Mutating a minibinder against a Staphylococcus auricularis N-acetyltransferase

Target, N-acetyltransferase from Staphylococcus auricularis: MRRIKAEDNEWIMTIAQLHETQLYEQGFVSEVTSFSTGLRAEMIYRRLYYEDDLIEAVFDHDQLAGVVWGHYDDQNQTVLIEFLYVEPEYRHQHIGTQLKQNLEQWAKEQGASAITSTVKVHNTEMVRLNQHLGYDIDQYVMRKSLTTDSEPNDKE

Starting minibinder: MLSSEKEYEEAFEEMENYAKSLIKQYREDGGISEKEFKEMLEIHMERYFELLRGYLLFRRFRRRRR

Predicted starting complex, target first:
């Protein structure tokens, strides 16, 4: 496990690419470009250099296997998990647990009273991991569709 | 500095498309936070001014060619 520093330009670019790819896969952006990745990398650099965010990564040789990114909000004494990702081929190997436990230790060192994480409801493995690690559900984001597709049975 | 009017036109279009994407990311539930939106917007504006300054220099070099 390695702490990423502001000087790690190539790893910052790699993590920026990964973050933008996850936004694309989740439907938040329609494409990932070198421009969007470059802006993300600059944002990550500023978080590491000016705001002392924690980014730690696990590597298998030269391949990034997983990464966690935490931000300490000192006004609320809360660590926000900005990003947590484990490559599919490295899942179920306790890498996510290691990353979150290391983030929790860092959060204690910052004087944080809480850690917050956002998890999609269908990601049952991450929900289960969080509950095992002592997280409680804080709130739900609920959605009602106002568009209705025709269904064969409704036409009857 | 880019080397042609067309390259600058494409770069400005990319800037506009990114701004629209950033607004969409902020507008959607579960997208980016207000803090992240402001951070990315600030960086984008800085890159826009850099591109604009480069374009003005490009225009000056074109005027000096004979």
């Amino acid at each position: 496990m390695r702490r990423i520093k502001a000087e790690d330009n190539e790893w910052i670019m790699t993590i920026a690419q990964l973050h933008e790819t996850q936004l694309y896969e989740q439907g938040f952006v329609s494409e990932v470009t070198s421009f969007s990745t470059g802006l993300r990398a600059e944002m990550i650099y500023r978080r590491l250099y000016y705001e002392d965010d924690l980014i730690e990564a696990v590597f298998d040789h030269d391949q990034l296997a997983g990464v966690v990114w935490g931000h300490y909000d000192d006004q609320n004494q809360t660590v926000l998990i900005e990003f947590l990702y484990v490559e599919p081929e490295y899942r179920h190997q306790h890498i996510g647990t290691q990353l979150k436990q290391n983030l929790e230790q860092w959060a204690k060192e910052q004087g944080a009273s809480a850690i917050t994480s956002t998890v999609k409801v269908h990601n049952t493995e991450m929900v289960r991991l969080n509950q095992h690690l002592g997280y409680d559900i804080d709130q739900y984001v609920m959605r009602k569709s106002l568009t209705t597709d025709s269904e064969p049975n409704d036409k009857e | 500095m880019l080397s042609s009017e067309k390259e600058y036109e494409e770069a400005f279009e990319e800037m506009e498309n990114y701004a629209k994407s950033l607004i969409k990311q902020y507008r959607e539930d579960g997208g980016i936070s207000e803090k992240e939106f402001k951070e990315m917007l600030e960086i984008h504006m800085e890159r826009y001014f850099e591109l604009l300054r480069g374009y003005l220099l490009f225009r000056r070099f074109r005027r000096r060619r004979r």

Every structure and outcome here comes from computation, and none from measurement.

Design 1. Predicted binding of the target after the binder mutation M40L improves. Position 40 lies on the binder's second helix, where methionine and leucine both pack against target L39, R40 and M43. Elsewhere, binder R47 loses its packing on target L39. The contacts do not explain the gain, though the less flexible leucine may fit this largely nonpolar patch more snugly. M40L is carried forward into the parent sequence.

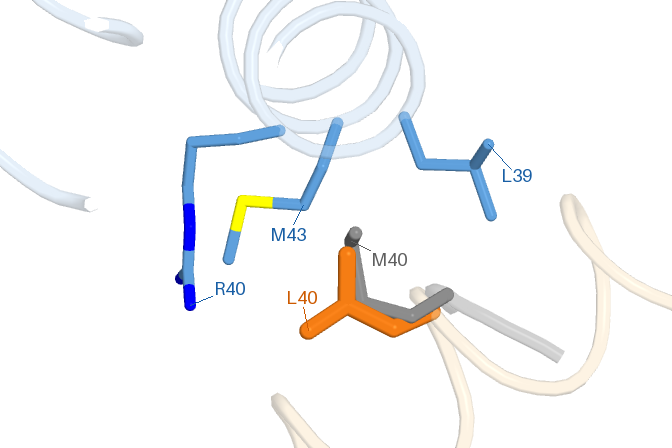
M40L beside target L39, R40 and M43, with the old side chain in gray, the new one in orange and target residues in blue. Throughout, dashed lines are the polar contacts of just the one model drawn; the description keeps to bonds found in a majority of the models.

Design 2. Q25M is predicted to make the binder bind no differently. Q25, on the first helix, rests against V29 in a target loop. Methionine keeps that contact and also reaches target L23 and F28. A nonpolar side chain suits these neighbours, but the wider contact brings no clear benefit, so Q25 stays.

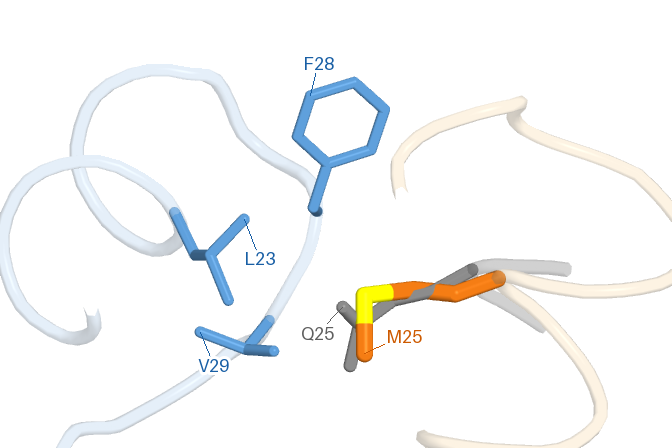
Q25M with target L23, F28 and V29.

Design 3. E14G, computed against the parent sequence, is negative for binding. E14 on the first helix packs against the ring of target F35, which glycine hardly reaches. The loss suggests that even a charged side chain offers useful packing surface, although glycine may also loosen the helix. E14 is retained.

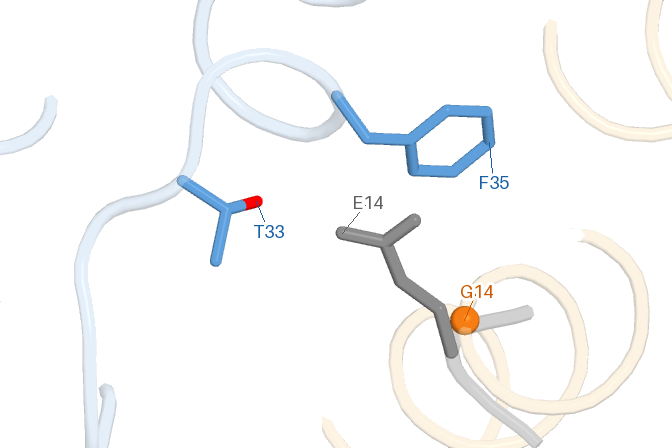
E14G near target T33 and F35.

Design 4. Modelled binding after Q25Y deteriorates. Tyrosine keeps the glutamine's contact with target V29, adds packing on F28 and hydrogen bonds to S30, including its backbone. Binder R47 also regains target L39. These additions do not account for the decline. Perhaps the rigid ring is harder to accommodate beside this loop than flexible glutamine or methionine. The mutation is dropped.

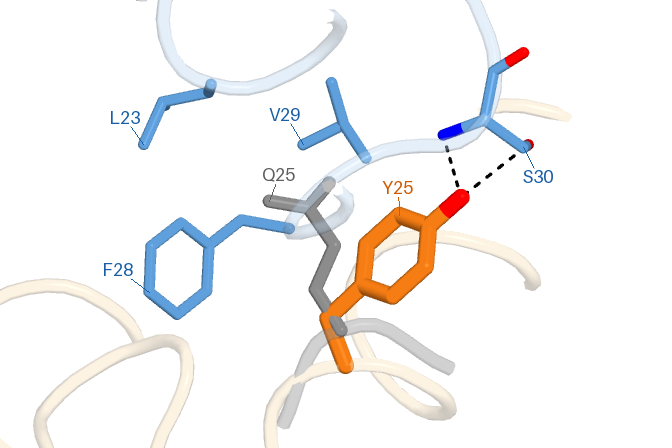
Q25Y alongside target L23, F28, V29 and S30.

Design 5. Y18G is expected to make the binder bind much worse. In the parent sequence, Y18 extends from the first helix onto F35, S36 and L39 of a target helix. With glycine, the binder cannot be placed on the target with confidence. The aromatic ring probably serves as an anchor on this hydrophobic surface, and may support the binder's own fold as well. Y18 stays.

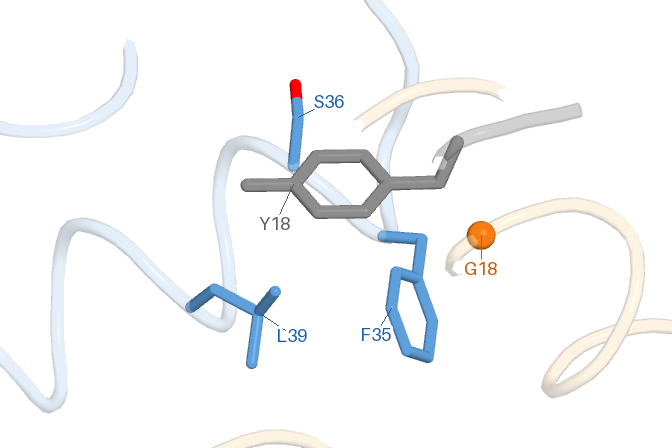
Y18G with target F35, S36 and L39.

Design 6. For I43W, the computed outcome is strongly negative for binding. I43, on the second helix, nestles among target L39, E42, M43 and R46. The tryptophan variant has no reliable bound arrangement, so its contacts cannot be read. A plausible inference is that the large ring system does not fit a space that suits isoleucine. The parent sequence is unchanged.

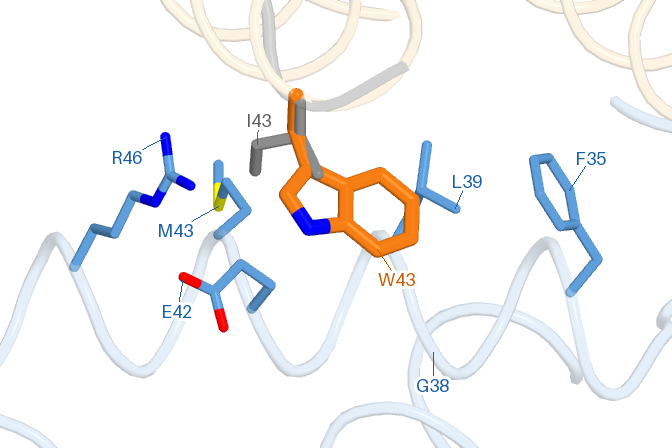
I43W laid onto the earlier design's pose, with target F35, G38, L39, E42, M43 and R46.

Design 7. Predicted binding after I43K deteriorates sharply. Isoleucine's packing on target L39, E42, M43 and R46 again gives way to a complex too uncertain to interpret. Lysine could in principle pair with target E42, but it would also bring positive charge near R46 and give up a compact hydrophobic shape. Avoiding a bulky ring seems not to be enough here, and I43 is kept.

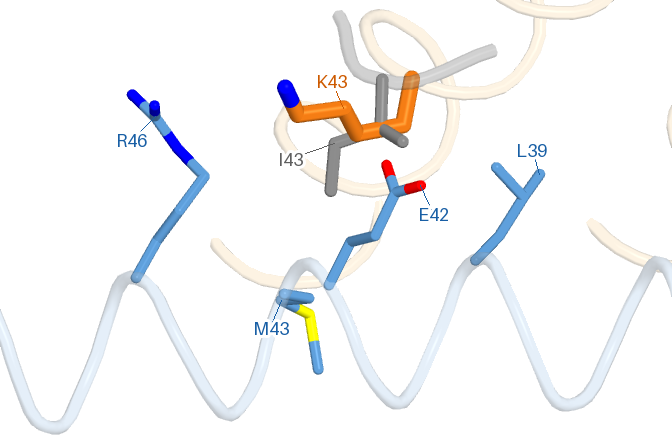
I43K among target L39, E42, M43 and R46.

Design 8. I43F makes the binder bind much worse in the prediction. Phenylalanine still touches target E42, M43 and R46, but lacks isoleucine's contact with L39. Binder E39 loses its packing on target M43, while binder R47 gains target F35 and L39, and binder E14 hydrogen bonds to target T33. The reshuffling suggests that the ring shifts how the binder sits, so hydrophobicity alone cannot replace the right shape. The mutation is discarded.

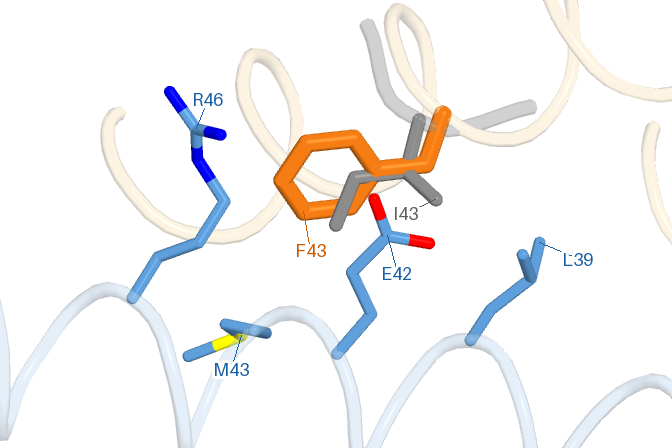
I43F with target L39, E42, M43 and R46.

Design 9. Compared with the parent sequence, K35N is computed to be negative for binding. K35, on the second helix, forms a salt bridge with target E51 and packs on target H71 and R47, despite sharing the latter's charge. The shorter, neutral asparagine makes no lasting contact with the target. Lysine's reach and charge pairing appear to outweigh any repulsion, and it stays.

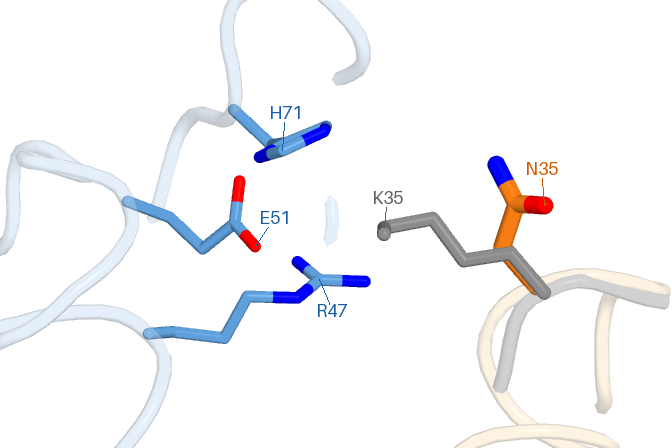
K35N near target R47, E51 and H71.

Design 10. Modelled binding after K35E deteriorates. Glutamate hydrogen bonds to target H71, but gives up lysine's packing and its salt bridge with target E51. Reversing the charge might seem attractive beside target R47, yet no salt bridge forms there. As with asparagine, losing the pairing with E51 is a likely cost. K35 is retained.

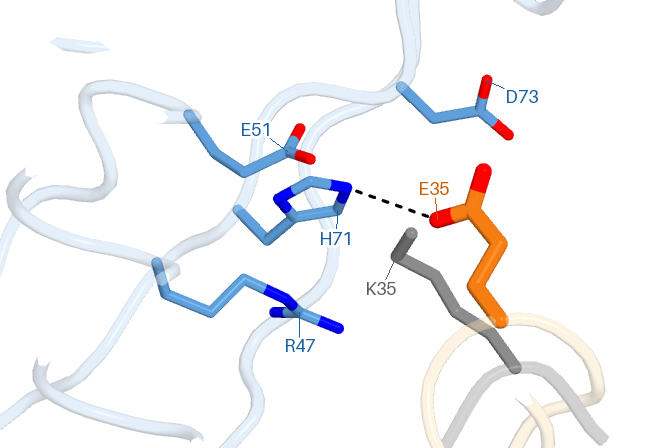
K35E with target R47, E51, H71 and D73.

Design 11. D29E is predicted to leave binding about the same. D29, on the first helix, only grazes target K120 and V141. The longer glutamate packs on V141, and a backbone hydrogen bond forms with K120. Binder K24 gains hydrogen bonds to the backbone of target G27 and F28, and binder Q25 packs on F28, but binder R47 loses its salt bridge with target E42. These gains and losses may offset each other, and D29 stays.

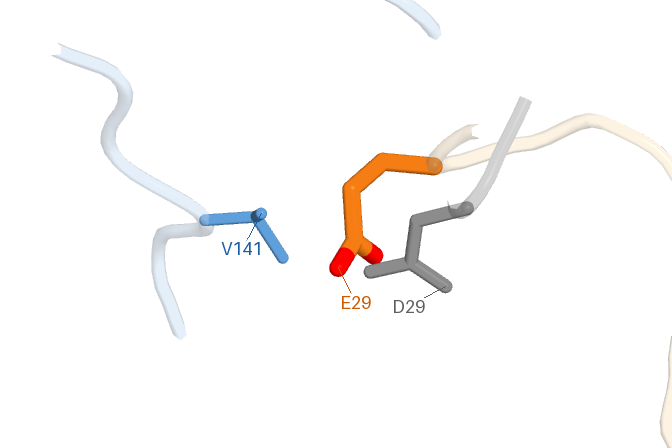
D29E beside target V141.

Design 12. For K35R, the computed outcome is flat for binding. Like lysine, arginine forms a salt bridge with target E51, packs on H71 and lies close to target R47. It also hydrogen bonds to H71, with no evident advantage. Together with asparagine and glutamate, this points to a preference for a long, positively charged side chain. The parent sequence keeps lysine.

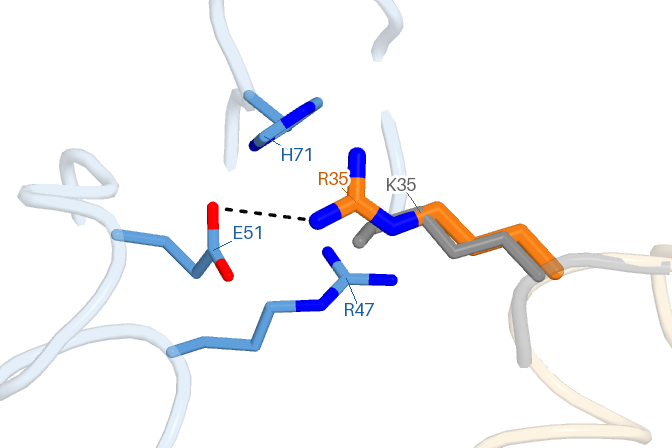
K35R with target R47, E51 and H71.

Design 13. Predicted binding after I43Y deteriorates greatly. Like phenylalanine, tyrosine contacts target E42, M43 and R46 but misses L39. Binder R47 gains packing on target F35 and L39, while binder K35 no longer packs on target H71, nor binder E39 on target R47. The ring seems to disturb contacts along the second helix, and the hydroxyl offers no rescue. I43 remains.

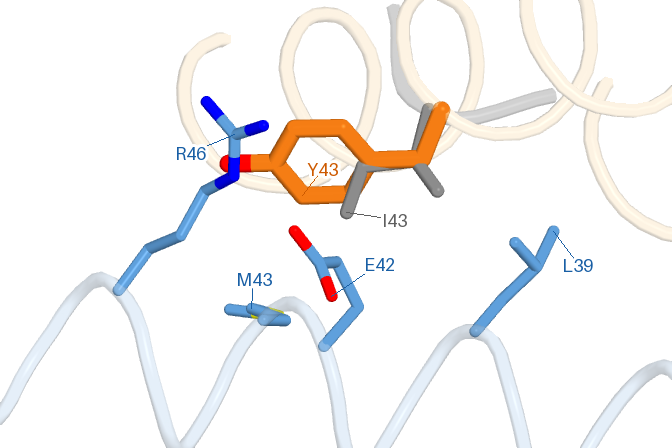
I43Y among target L39, E42, M43 and R46.

Design 14. E36Y is expected to make the binder bind worse. E36, on the second helix, forms a salt bridge with target R40 and packs on M43, though it sits near the like-charged E82. Tyrosine hydrogen bonds to target H19 and R40 and packs on H19, M43, W69 and E82. Binder Q25 and K24 also gain contacts, but binder R47 loses its salt bridge with target E42. The broader contact apparently fails to repay the lost charge pairing, so E36 stays.

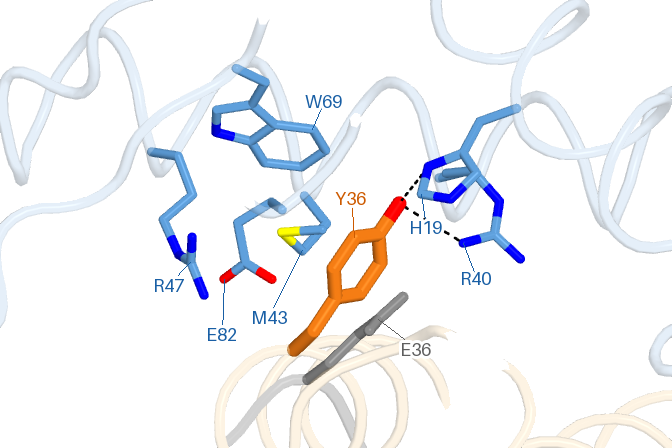
E36Y with target H19, R40, M43, R47, W69 and E82.

Design 15. G31I, computed against the parent sequence, is positive for binding. G31 lies in the loop between the binder's helices and scarcely meets target L23 and F28. Isoleucine packs on F28, giving that aromatic ring a nonpolar partner. This probably explains the gain, which comes even though binder Q25 loses target V29 and binder L40 loses target R40. G31I joins M40L in the parent sequence.

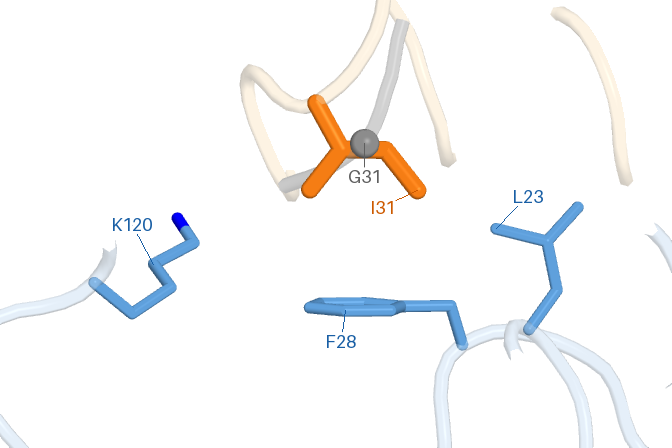
G31I near target L23, F28 and K120.

Design 16. Modelled binding after L40A deteriorates steeply. In the current parent sequence, L40 packs on target M43. Alanine only brushes target L39 and M43, and binder E39 also loses its packing on M43. The small side chain likely leaves a gap in the middle of the interface. L40 is kept.

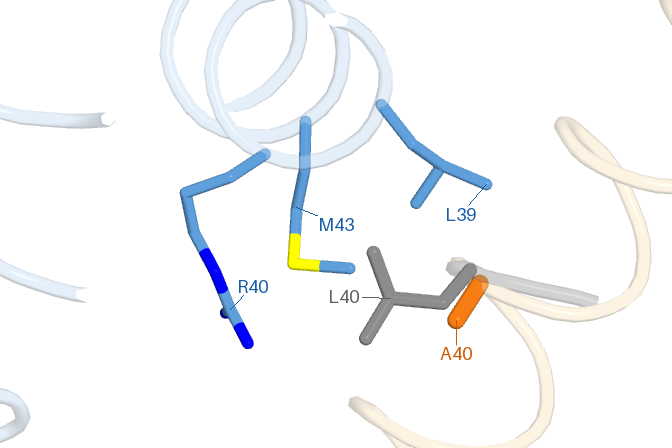
L40A with target L39, R40 and M43.

Design 17. L40I is predicted to make the binder bind worse. Isoleucine packs on target M43 just as leucine does, and binder R47 gains target L39, so the contacts leave the decline unexplained. The two residues are the same size, but isoleucine branches next to the backbone, which may suit this helical site less well. The parent sequence keeps L40.

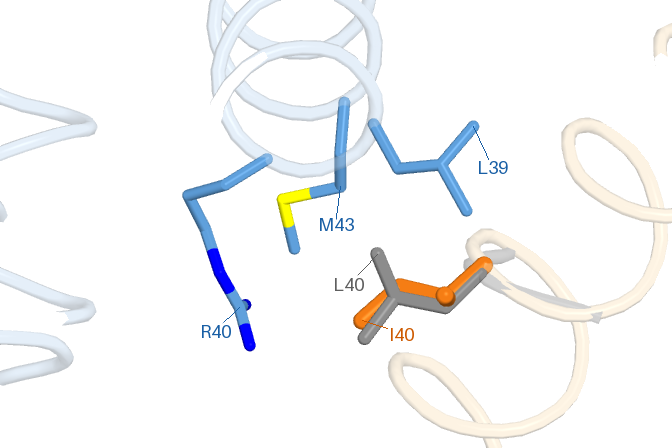
L40I beside target L39, R40 and M43.

Design 18. For H44Y, the computed outcome is positive for binding. On the second helix, histidine and tyrosine both pack against target F35 and L39. With tyrosine, binder L40 also regains its packing on target R40. The larger ring may cover the hydrophobic patch more fully and help seat the neighbouring turn of the helix. H44Y is carried forward.

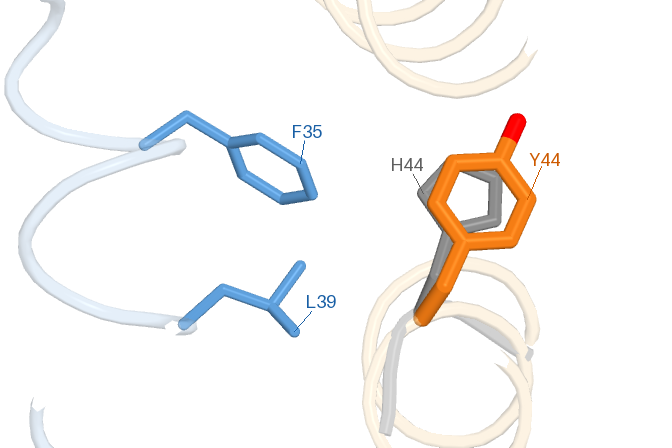
H44Y with target F35 and L39.

The best design overall combines M40L, G31I and H44Y. Its interface is modelled with confidence, and its predicted binding is far better than that of the starting minibinder.

Final sequence: MLSSEKEYEEAFEEMENYAKSLIKQYREDGIISEKEFKELLEIYMERYFELLRGYLLFRRFRRRRR

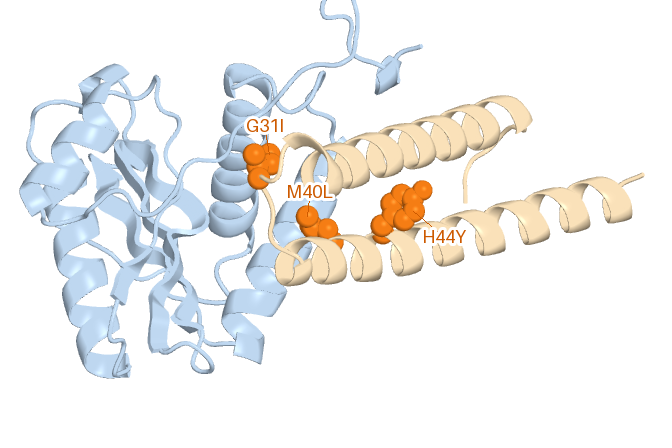
The whole final complex, with the target in pale blue, the binder in pale orange and the side chains that differ from the start as orange spheres.

The predictions favor close, well-shaped packing on the target's helical surface around F35, L39 and M43. Binder Y18 and Y44 supply aromatic rings against target F35 and L39, with binder E14 and M15 also covering F35. Binder position 40 does best with leucine, ahead of methionine, isoleucine and especially alanine. Position 43 appears to need a compact aliphatic side chain, since isoleucine far outperforms lysine and every aromatic residue tried. In the binder's loop, isoleucine at position 31 adds useful packing on target F28.

Around this core, the predictions favor keeping charges paired: lysine or arginine at binder position 35 for target E51, and glutamate at position 36 for target R40. Binder E39 and E46 also form salt bridges, with target R47 and R46 respectively, though neither is tested by mutation. The changes to avoid are glycine at binder positions 14 and 18, loss of the positive charge at 35, and tyrosine at 25 or 36. Extra contacts alone, as with Q25M and D29E, do not ensure better predicted binding.